# Shaping a nanobody for L-rhamnose mutarotase

This site on L-rhamnose mutarotase poses a mixed chemical problem. Its helices, strands and loops present tryptophans and other nonpolar groups among glutamines and charged residues, so a binder must cover greasy surface without leaving buried polar groups unpartnered.

Target sequence: MSKIRRFGCVVQVRPEKLEYYKALHANPWPEVNAMIKECNLRNFSIYYKSGLLFSYLEYMGDDYEADQKKMAAHLKTQEWWQETGPCQKSLDGEPDGTLWVEMEEIYHLD

Starting nanobody: EVQLVESGGGLVQPGGSLRLSCAASGFTFSSYWMSWVRQAPGKGLEWIGRIYYRGDTQYNPSLKSLVTISRDNSKNTLYLQMNSLRAEDTATYYCARQAPPYTMFPGGFDIWGQGTTVTVSS

Structure prediction before any mutation:
Amino acid sequence: MSKIRRFGCVVQVRPEKLEYYKALHANPWPEVNAMIKECNLRNFSIYYKSGLLFSYLEYMGDDYEADQKKMAAHLKTQEWWQETGPCQKSLDGEPDGTLWVEMEEIYHLD
Amino acid sequence: EVQLVESGGGLVQPGGSLRLSCAASGFTFSSYWMSWVRQAPGKGLEWIGRIYYRGDTQYNPSLKSLVTISRDNSKNTLYLQMNSLRAEDTATYYCARQAPPYTMFPGGFDIWGQGTTVTVSS
């Protein structure tokens, strides 16, 4: 049984792009959803509060690097990221241009 | 082999302009977001900006009025145009490939160029 990796991440959203970002995720593209599932990701949620986007997702695969490369090469996913990426901006404490920052998991209950 | 090679650095007078290039090889350039990052002598890294697949950009707010990032996917080349240069813009300038996927992992950089040095001197 593959280990399940859990990711909790945070990034800022540009205020002028927030409504567009929400609209994109209210009507997600089927081919993008399919690629996410094909890459062994599940329980993928994005939350908004106070200028911040919080994501949670789980990885259930055996070869994370291979799945990551497969998703990155998928043309429809690249088009999706062209729409979502410009809506995001780095946290104030990340001057090197890092976007999503993985948060420390401080509690988990199965 | 995956490589990024910067060029176009050199000595320039204050108020001058300079265009840097970054040649990419060994990977599908058009499939990656790209960034420029600089490091002034004795300082930490400072992100300049990012360019997405189709040419949309996001800039460090403190540098937005001084820089323009562009890309030519047919030539596998990233560009940085800098105008109205000042002594504090003296730095080594790096191009960097943004690591995907951008919603699953920290948006760090997995491939860096060797850098090209820009000196702004009166």
């Amino acid at each position: 049984m593959s280990k399940i990796r859990r990711f909790g991440c945070v990034v800022q959203v540009r205020p002028e792009k927030l409504e567009y970002y929400k609209a994109l995720h209210a009507n997600p593209w089927p081919e993008v959803n399919a690629m996410i599932k094909e890459c062994n990701l599940r329980n993928f949620s994005i939350y908004y509060k106070s200028g911040l986007l919080f994501s949670y997702l789980e990885y259930m695969g055996d070869d994370y690097e291979a799945d990551q490369k497969k998703m990155a090469a998928h043309l429809k996913t690249q088009e999706w990221w062209q729409e979502t990426g410009p809506c995001q901006k780095s946290l104030d404490g990340e001057p090197d241009g890092t976007l999503w920052v993985e948060m420390e998991e401080i509690y988990h209950l199965d | 082999e995956v490589q990024l090679v910067e060029s176009g650095g050199g000595l320039v007078q204050p108020g001058g302009s300079l265009r840097l290039s970054c040649a990419a090889s060994g990977f599908t350039f058009s499939s990656y977001w790209m960034s420029w990052v600089r490091q002034a002598p004795g300082k930490g890294l400072e992100w300049i900006g990012r360019i997405y697949y189709r040419g949309d950009t996001q800039y460090n707010p403190s540098l937005k009025s001084l820089v323009t990032i562009s890309r030519d996917n047919s030539k596998n080349t990233l560009y940085l145009q800098m105008n109205s240069l000042r002594a504090e813009d003296t730095a080594t300038y790096y191009c960097a490939r943004q690591a995907p996927p951008y919603t699953m992992f920290p948006g760090g950089f997995d491939i860096w160029g060797q850098g090209t040095t820009v000196t702004v001197s009166s």

All structures and binding effects here are computed, and confirming them would take experiments. Numbering runs sequentially along each chain, without an antibody scheme. Each nanobody mutant is compared with the parent, the best design so far.

## Mutant 1

Arg50 hydrogen-bonds to the backbone of target Gly97 and rests against target Leu99, while Gly107 grazes target Thr98. What do R50D and G107Y do?

Prediction: The pair is predicted to impair binding greatly, and no reliable pose emerges. Aspartate probably cannot replace arginine's reach and hydrogen bond, though tyrosine may also crowd the interface.

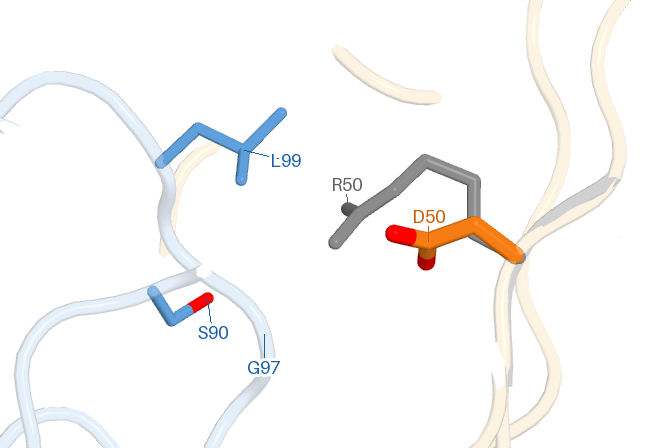
R50D overlaid on the parent's pose near target Gly97 and Leu99, with the old side chain gray, the new one orange and target residues blue. Each close-up shows one of several predicted models, with close polar atoms joined by dashes; the discussion ignores those that don't recur across predictions.

## Mutant 2

Gln58 touches target Lys89, and Thr103 touches target Trp100. How do Q58E and T103S fare?

Prediction: Binding is predicted to stay about the same, so the parent is kept. Glu58 forms a salt bridge with target Arg14, and Ser103 hydrogen-bonds to target Trp81 and Trp100. Losses elsewhere, including binder Arg54's salt bridge to target Glu83, may cancel these gains.

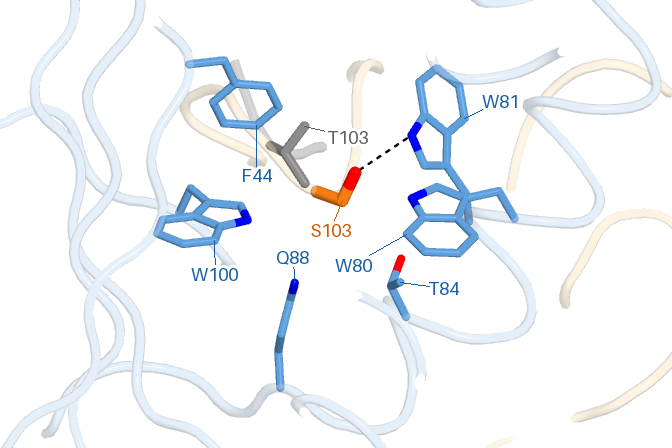
T103S among target Phe44, Trp81 and Trp100.

## Mutant 3

Tyr52 covers target Gly85 and Pro86, and Tyr53 meets target Gln78, Trp81 and Gln82. What follows from Y52I and Y53M?

Prediction: These mutations are predicted to impair binding. The pose is uncertain, but flat rings may fit this helical surface better than aliphatic chains.

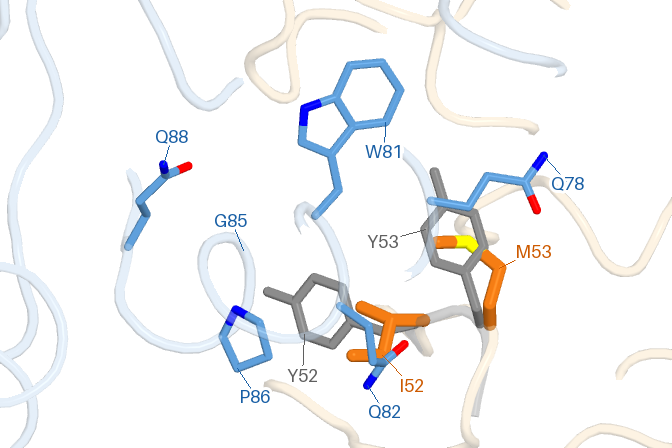
Y52I and Y53M on the parent's pose, beside target Trp81, Gly85 and Pro86.

## Mutant 4

Phe105 nestles against target Phe7, Tyr64 and Gln68. What happens when F105Q accompanies Y52D, at the position covering target Gly85 and Pro86?

Prediction: The combination is predicted to impair binding severely, leaving no dependable pose. Trading both rings for polar groups probably sacrifices nonpolar contact.

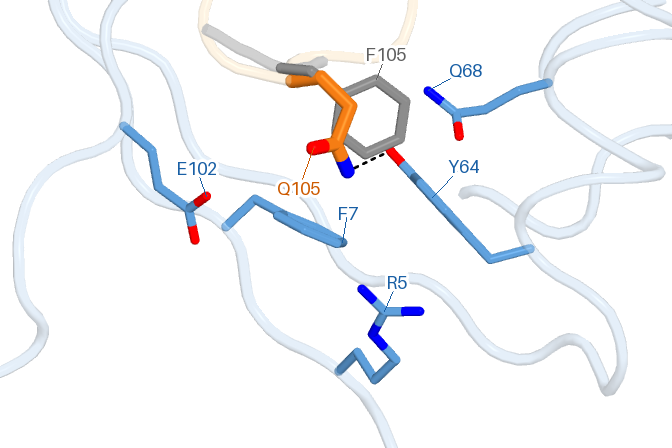
F105Q near target Phe7, Tyr64 and Gln68.

## Mutant 5

Pro106 lies against target Glu102. What if P106L is paired with Y52I, again opposite target Gly85 and Pro86?

Prediction: This is predicted to impair binding greatly, and the new contacts cannot be assigned. Losing the aromatic ring, proline's restraint on the loop, or both could be responsible.

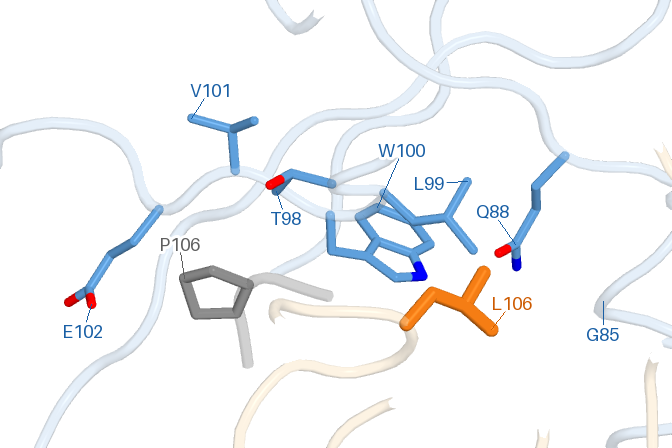
P106L on the parent's pose, near target Trp100 and Glu102.

## Mutant 6

Trp33 spans target Trp81, Gly85 and Leu99, and Tyr53 also meets target Trp81. What is the effect of W33M with Y53R?

Prediction: Binding is predicted to be sharply impaired. No trustworthy pose results, but flexible chains plausibly enclose the target's tryptophan less well than rings do.

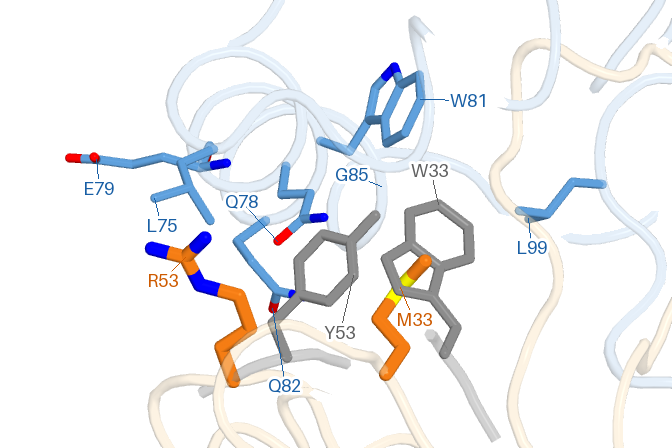
W33M and Y53R around target Gln78, Trp81 and Leu99.

## Mutant 7

Ser31 hydrogen-bonds to target Gln78, while Pro101 touches target Gln68 and Trp81. How do S31D and P101H affect binding?

Prediction: They are predicted to improve binding greatly, and this mutant becomes the parent. Asp31 keeps the hydrogen bond and adds contact with target Ala72 and Ala73, while His101 meets target Trp100.

The pose shifts: binder Gln98 now hydrogen-bonds to the backbone of target Gly97, and binder Trp47 loses its backbone bond to target Pro95. The gain may reflect this reseating, and neither mutation can be credited alone.

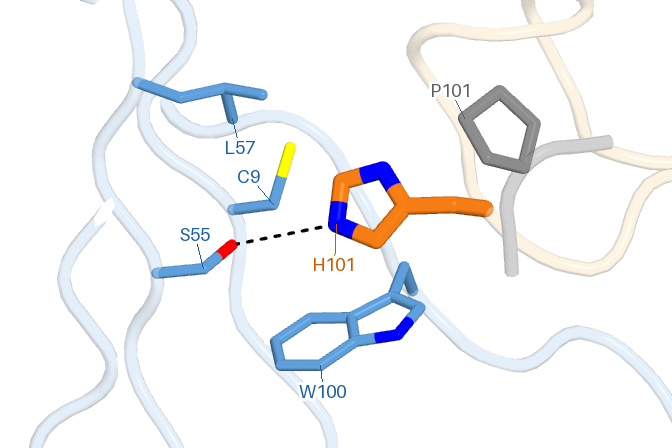
P101H near target Cys9, Leu57 and Trp100, with the old binder laid onto the new pose.

## Mutant 8

Gln58 now only brushes target Arg14, Pro86 and Gln88, and Phe105 has no steady partner. What do Q58E and F105S do?

Prediction: The pair is predicted to improve binding and is carried forward. Glu58 forms a salt bridge with target Arg14, while Ser105 grazes target Trp100 and binder His101 loses its contact there. Charge pairing may help, but the same bridge brought no net gain in mutant 2, so the pose or accompanying mutation probably matters.

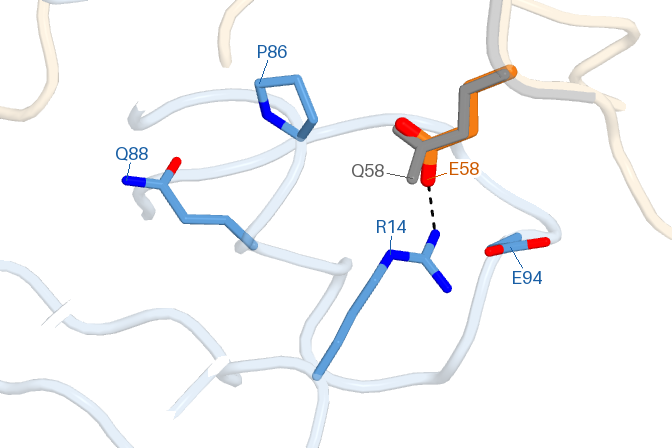
Q58E beside target Arg14, Pro86 and Gln88.

## Mutant 9

Tyr32 touches target Ala72, and Met104 touches target Gln68. What comes of Y32V and M104Q?

Prediction: They are predicted to impair binding strongly. Val32 loses its contact, and binder Trp33 leaves target Gly85. Gln104 hydrogen-bonds to target Tyr21, His25 and Trp81, which may not repay the lost packing and the cost of burying an amide.

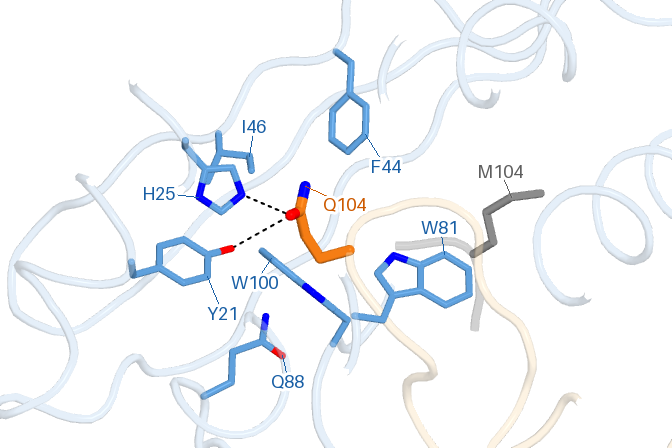
M104Q near target Tyr21, His25 and Trp81, with the old binder superimposed.

## Mutant 10

Arg50 still engages target Gly97 and Leu99, and Tyr53 lies along target Gln78 and Trp81. How do R50G and Y53F fare?

Prediction: Binding is predicted to be greatly impaired, with no settled pose. Glycine cannot supply arginine's side-chain contacts, a likely cost, although the missing tyrosine hydroxyl may also count.

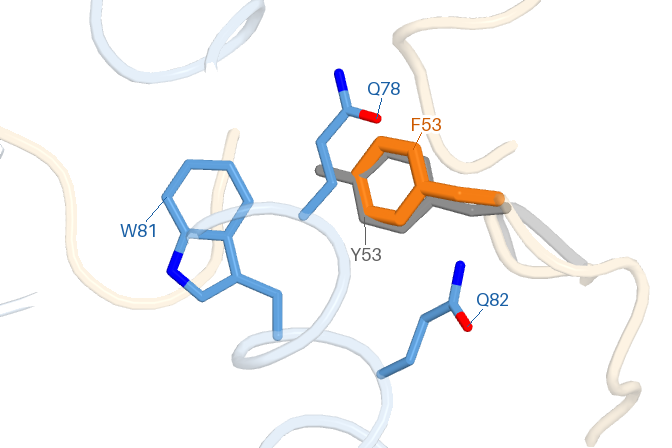
Y53F beside target Gln78, Trp81 and Gln82.

## Mutant 11

Tyr52 and Tyr53 line the target's surface from Gln78 to Pro86. What happens with Y52N and Y53I?

Prediction: The exchange is predicted to impair binding severely. The pose is unresolved, but smaller side chains presumably leave this stretch poorly covered.

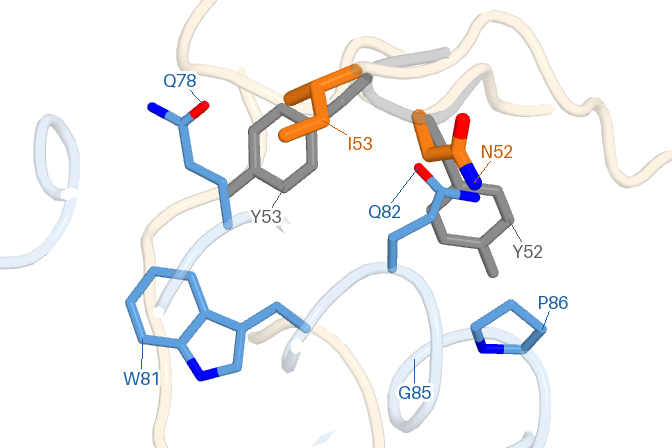
Y52N and Y53I on the parent's pose, along target Trp81, Gln82 and Pro86.

## Mutant 12

Asp31 touches target Ala72 and Ala73 and hydrogen-bonds to target Gln78, whereas binder Tyr59 makes no lasting contact. What do D31F and Y59W do?

Prediction: They are predicted to impair binding. Phe31 retains the alanine contacts but loses the hydrogen bond, a plausible cause. Trp59 finds no steady partner either.

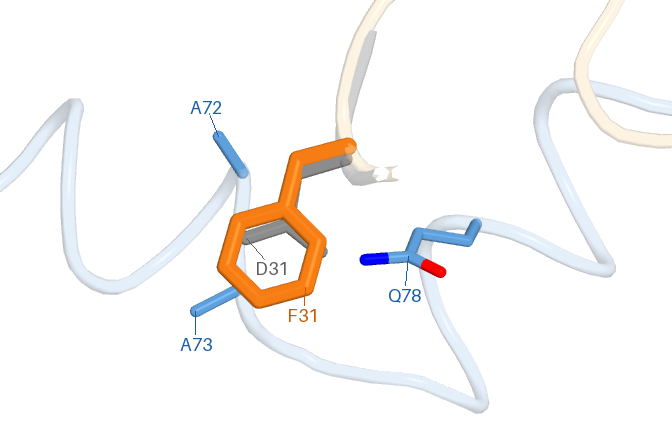
D31F beside target Ala72, Ala73 and Gln78.

## Mutant 13

Tyr52 contacts target Gln82, Gly85 and Pro86, while Gly107 skims target Thr98 and Trp100. What follows from Y52F and G107D?

Prediction: These mutations are predicted to impair binding greatly. Phe52 loses target Gln82, Asp107 has no stable contact, and binder Tyr32 and Phe109 lose contacts too. The hydroxyl may matter, or the loop may need glycine's flexibility.

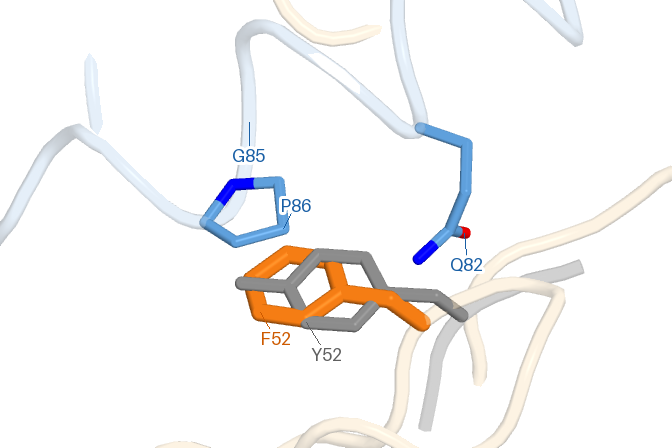
Y52F against target Gln82, Gly85 and Pro86.

## Mutant 14

Pro100 rests on target Trp81. What if P100Y joins G107N, at the position skimming target Thr98 and Trp100?

Prediction: Binding is predicted to be strongly impaired. Tyr100 adds contacts with target Gln68 and Ala72, and Asn107 hydrogen-bonds to the backbone of target Trp100. However, binder Tyr32 leaves target Ala72 and binder Arg50 leaves target Leu99, suggesting that the added bulk disturbs the wider fit.

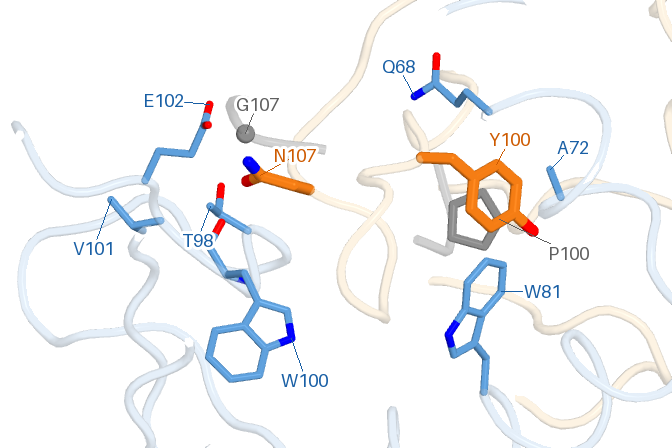
P100Y and G107N near target Gln68, Trp81 and Trp100, with the old binder superimposed.

## Mutant 15

Asp31 and Tyr53 both contact target Gln78, with the tyrosine also meeting target Trp81. How do D31S and Y53K affect binding?

Prediction: They are predicted to impair it sharply, and no credible pose is found. Lysine is probably a poor substitute for the ring, and returning to serine may surrender contact with target Ala72 and Ala73.

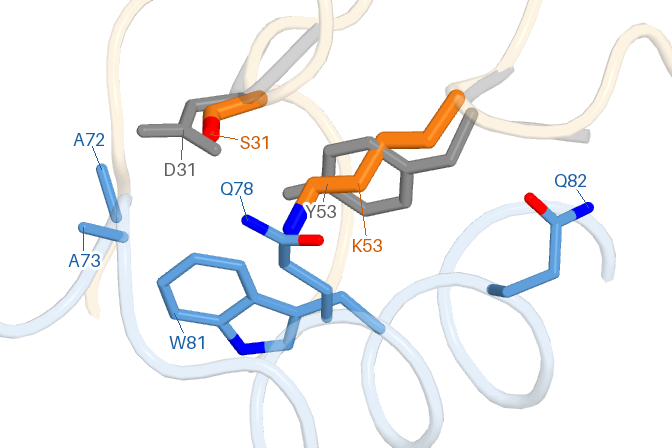
D31S and Y53K on the parent's pose, near target Ala72, Gln78 and Trp81.

## Mutant 16

Tyr52 covers target Gln82, Gly85 and Pro86, while Arg54 just reaches that glutamine. What comes of Y52D and R54K?

Prediction: The pair is predicted to impair binding greatly. Asp52 hydrogen-bonds to target Gln82 and Lys54 stays marginal, but binder Trp33 loses target Gly85 and Leu99. A polar link apparently cannot replace broad nonpolar contact here.

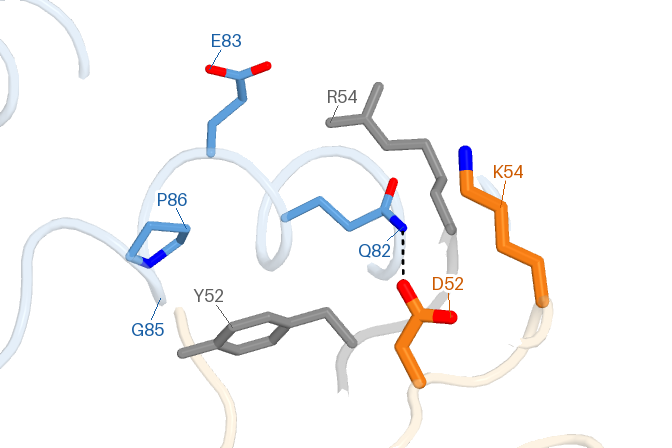
Y52D and R54K beside target Gln82, Gly85 and Pro86.

## Mutant 17

Tyr53 touches target Gln78 and Trp81 and makes a backbone hydrogen bond to target Gln82. Thr103 sits against target Cys9 and Leu57. What do Y53F and T103S do?

Prediction: They are predicted to impair binding severely. Phe53 keeps its packing but loses the backbone bond, and Ser103 moves to target Ile36 and Trp81. Removing just a hydroxyl and a methyl may be enough to reposition the loops.

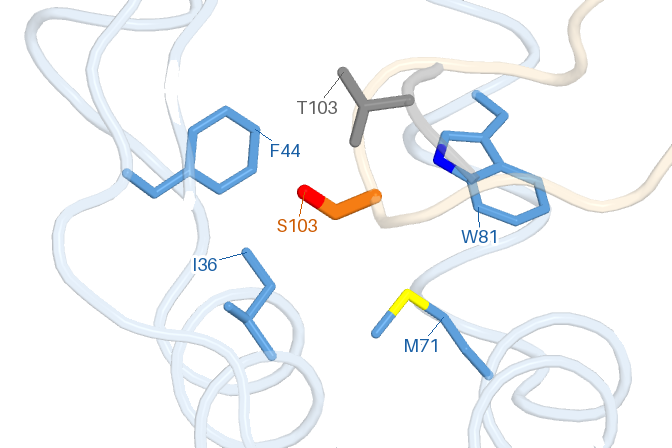
T103S near target Ile36, Phe44 and Trp81, with the old binder superimposed.

## Mutant 18

Pro100 meets target Trp81, and Gly107 lightly touches target Thr98 and Trp100. How do P100L and G107Q fare?

Prediction: The combination is predicted to impair binding. Leu100 still meets target Trp81, and Gln107 grazes target Trp100. These similar contacts explain little, although binder Arg50 again loses target Leu99.

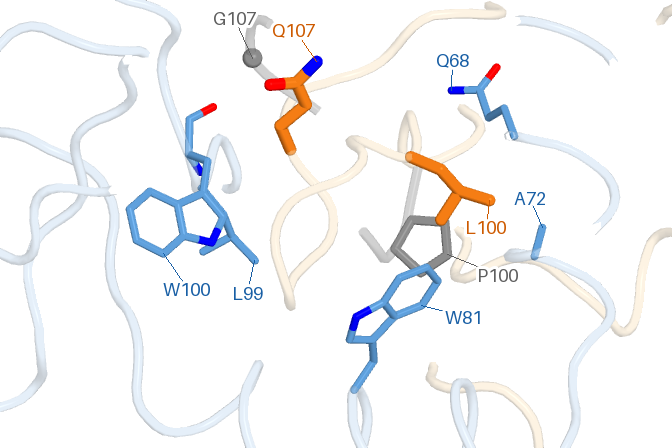
P100L and G107Q near target Trp81, Leu99 and Trp100, with the old binder superimposed.

## What the target asks of a binder

The best design is mutant 8, carrying S31D, Q58E, P101H and F105S. Together these are predicted to improve binding greatly over the start, with a confidently modelled interface.

Final sequence: EVQLVESGGGLVQPGGSLRLSCAASGFTFSDYWMSWVRQAPGKGLEWIGRIYYRGDTEYNPSLKSLVTISRDNSKNTLYLQMNSLRAEDTATYYCARQAPHYTMSPGGFDIWGQGTTVTVSS

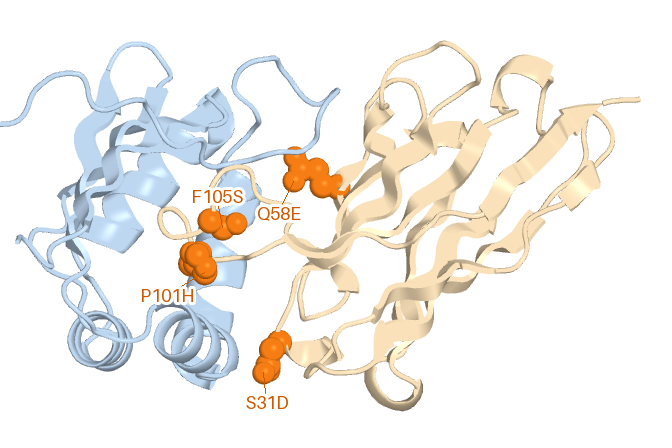
The final complex, with the target pale blue, the binder pale orange and side chains that differ from the start as orange spheres.

The predictions favor an aromatic core of binder Trp33, Tyr52 and Tyr53 over the helical surface around target Trp81, Gly85 and Pro86. Around it they favor matched polar groups: Asp31 for target Gln78, Glu58 for target Arg14, and Arg50 and Gln98 for the backbone of target Gly97.

In the binder's CDR3 loop, the preferred arrangement sets Pro100 and His101 against target Trp81, Tyr102 against target Phe44 and Trp100, and Thr103 against target Cys9 and Leu57, with glycine kept at binder position 107.

Because the mutations came in pairs, individual preferences remain inferences. Still, the predictions argue against replacing the core aromatics, removing binder Arg50, enlarging binder Gly107, or gaining new hydrogen bonds at the expense of existing packing.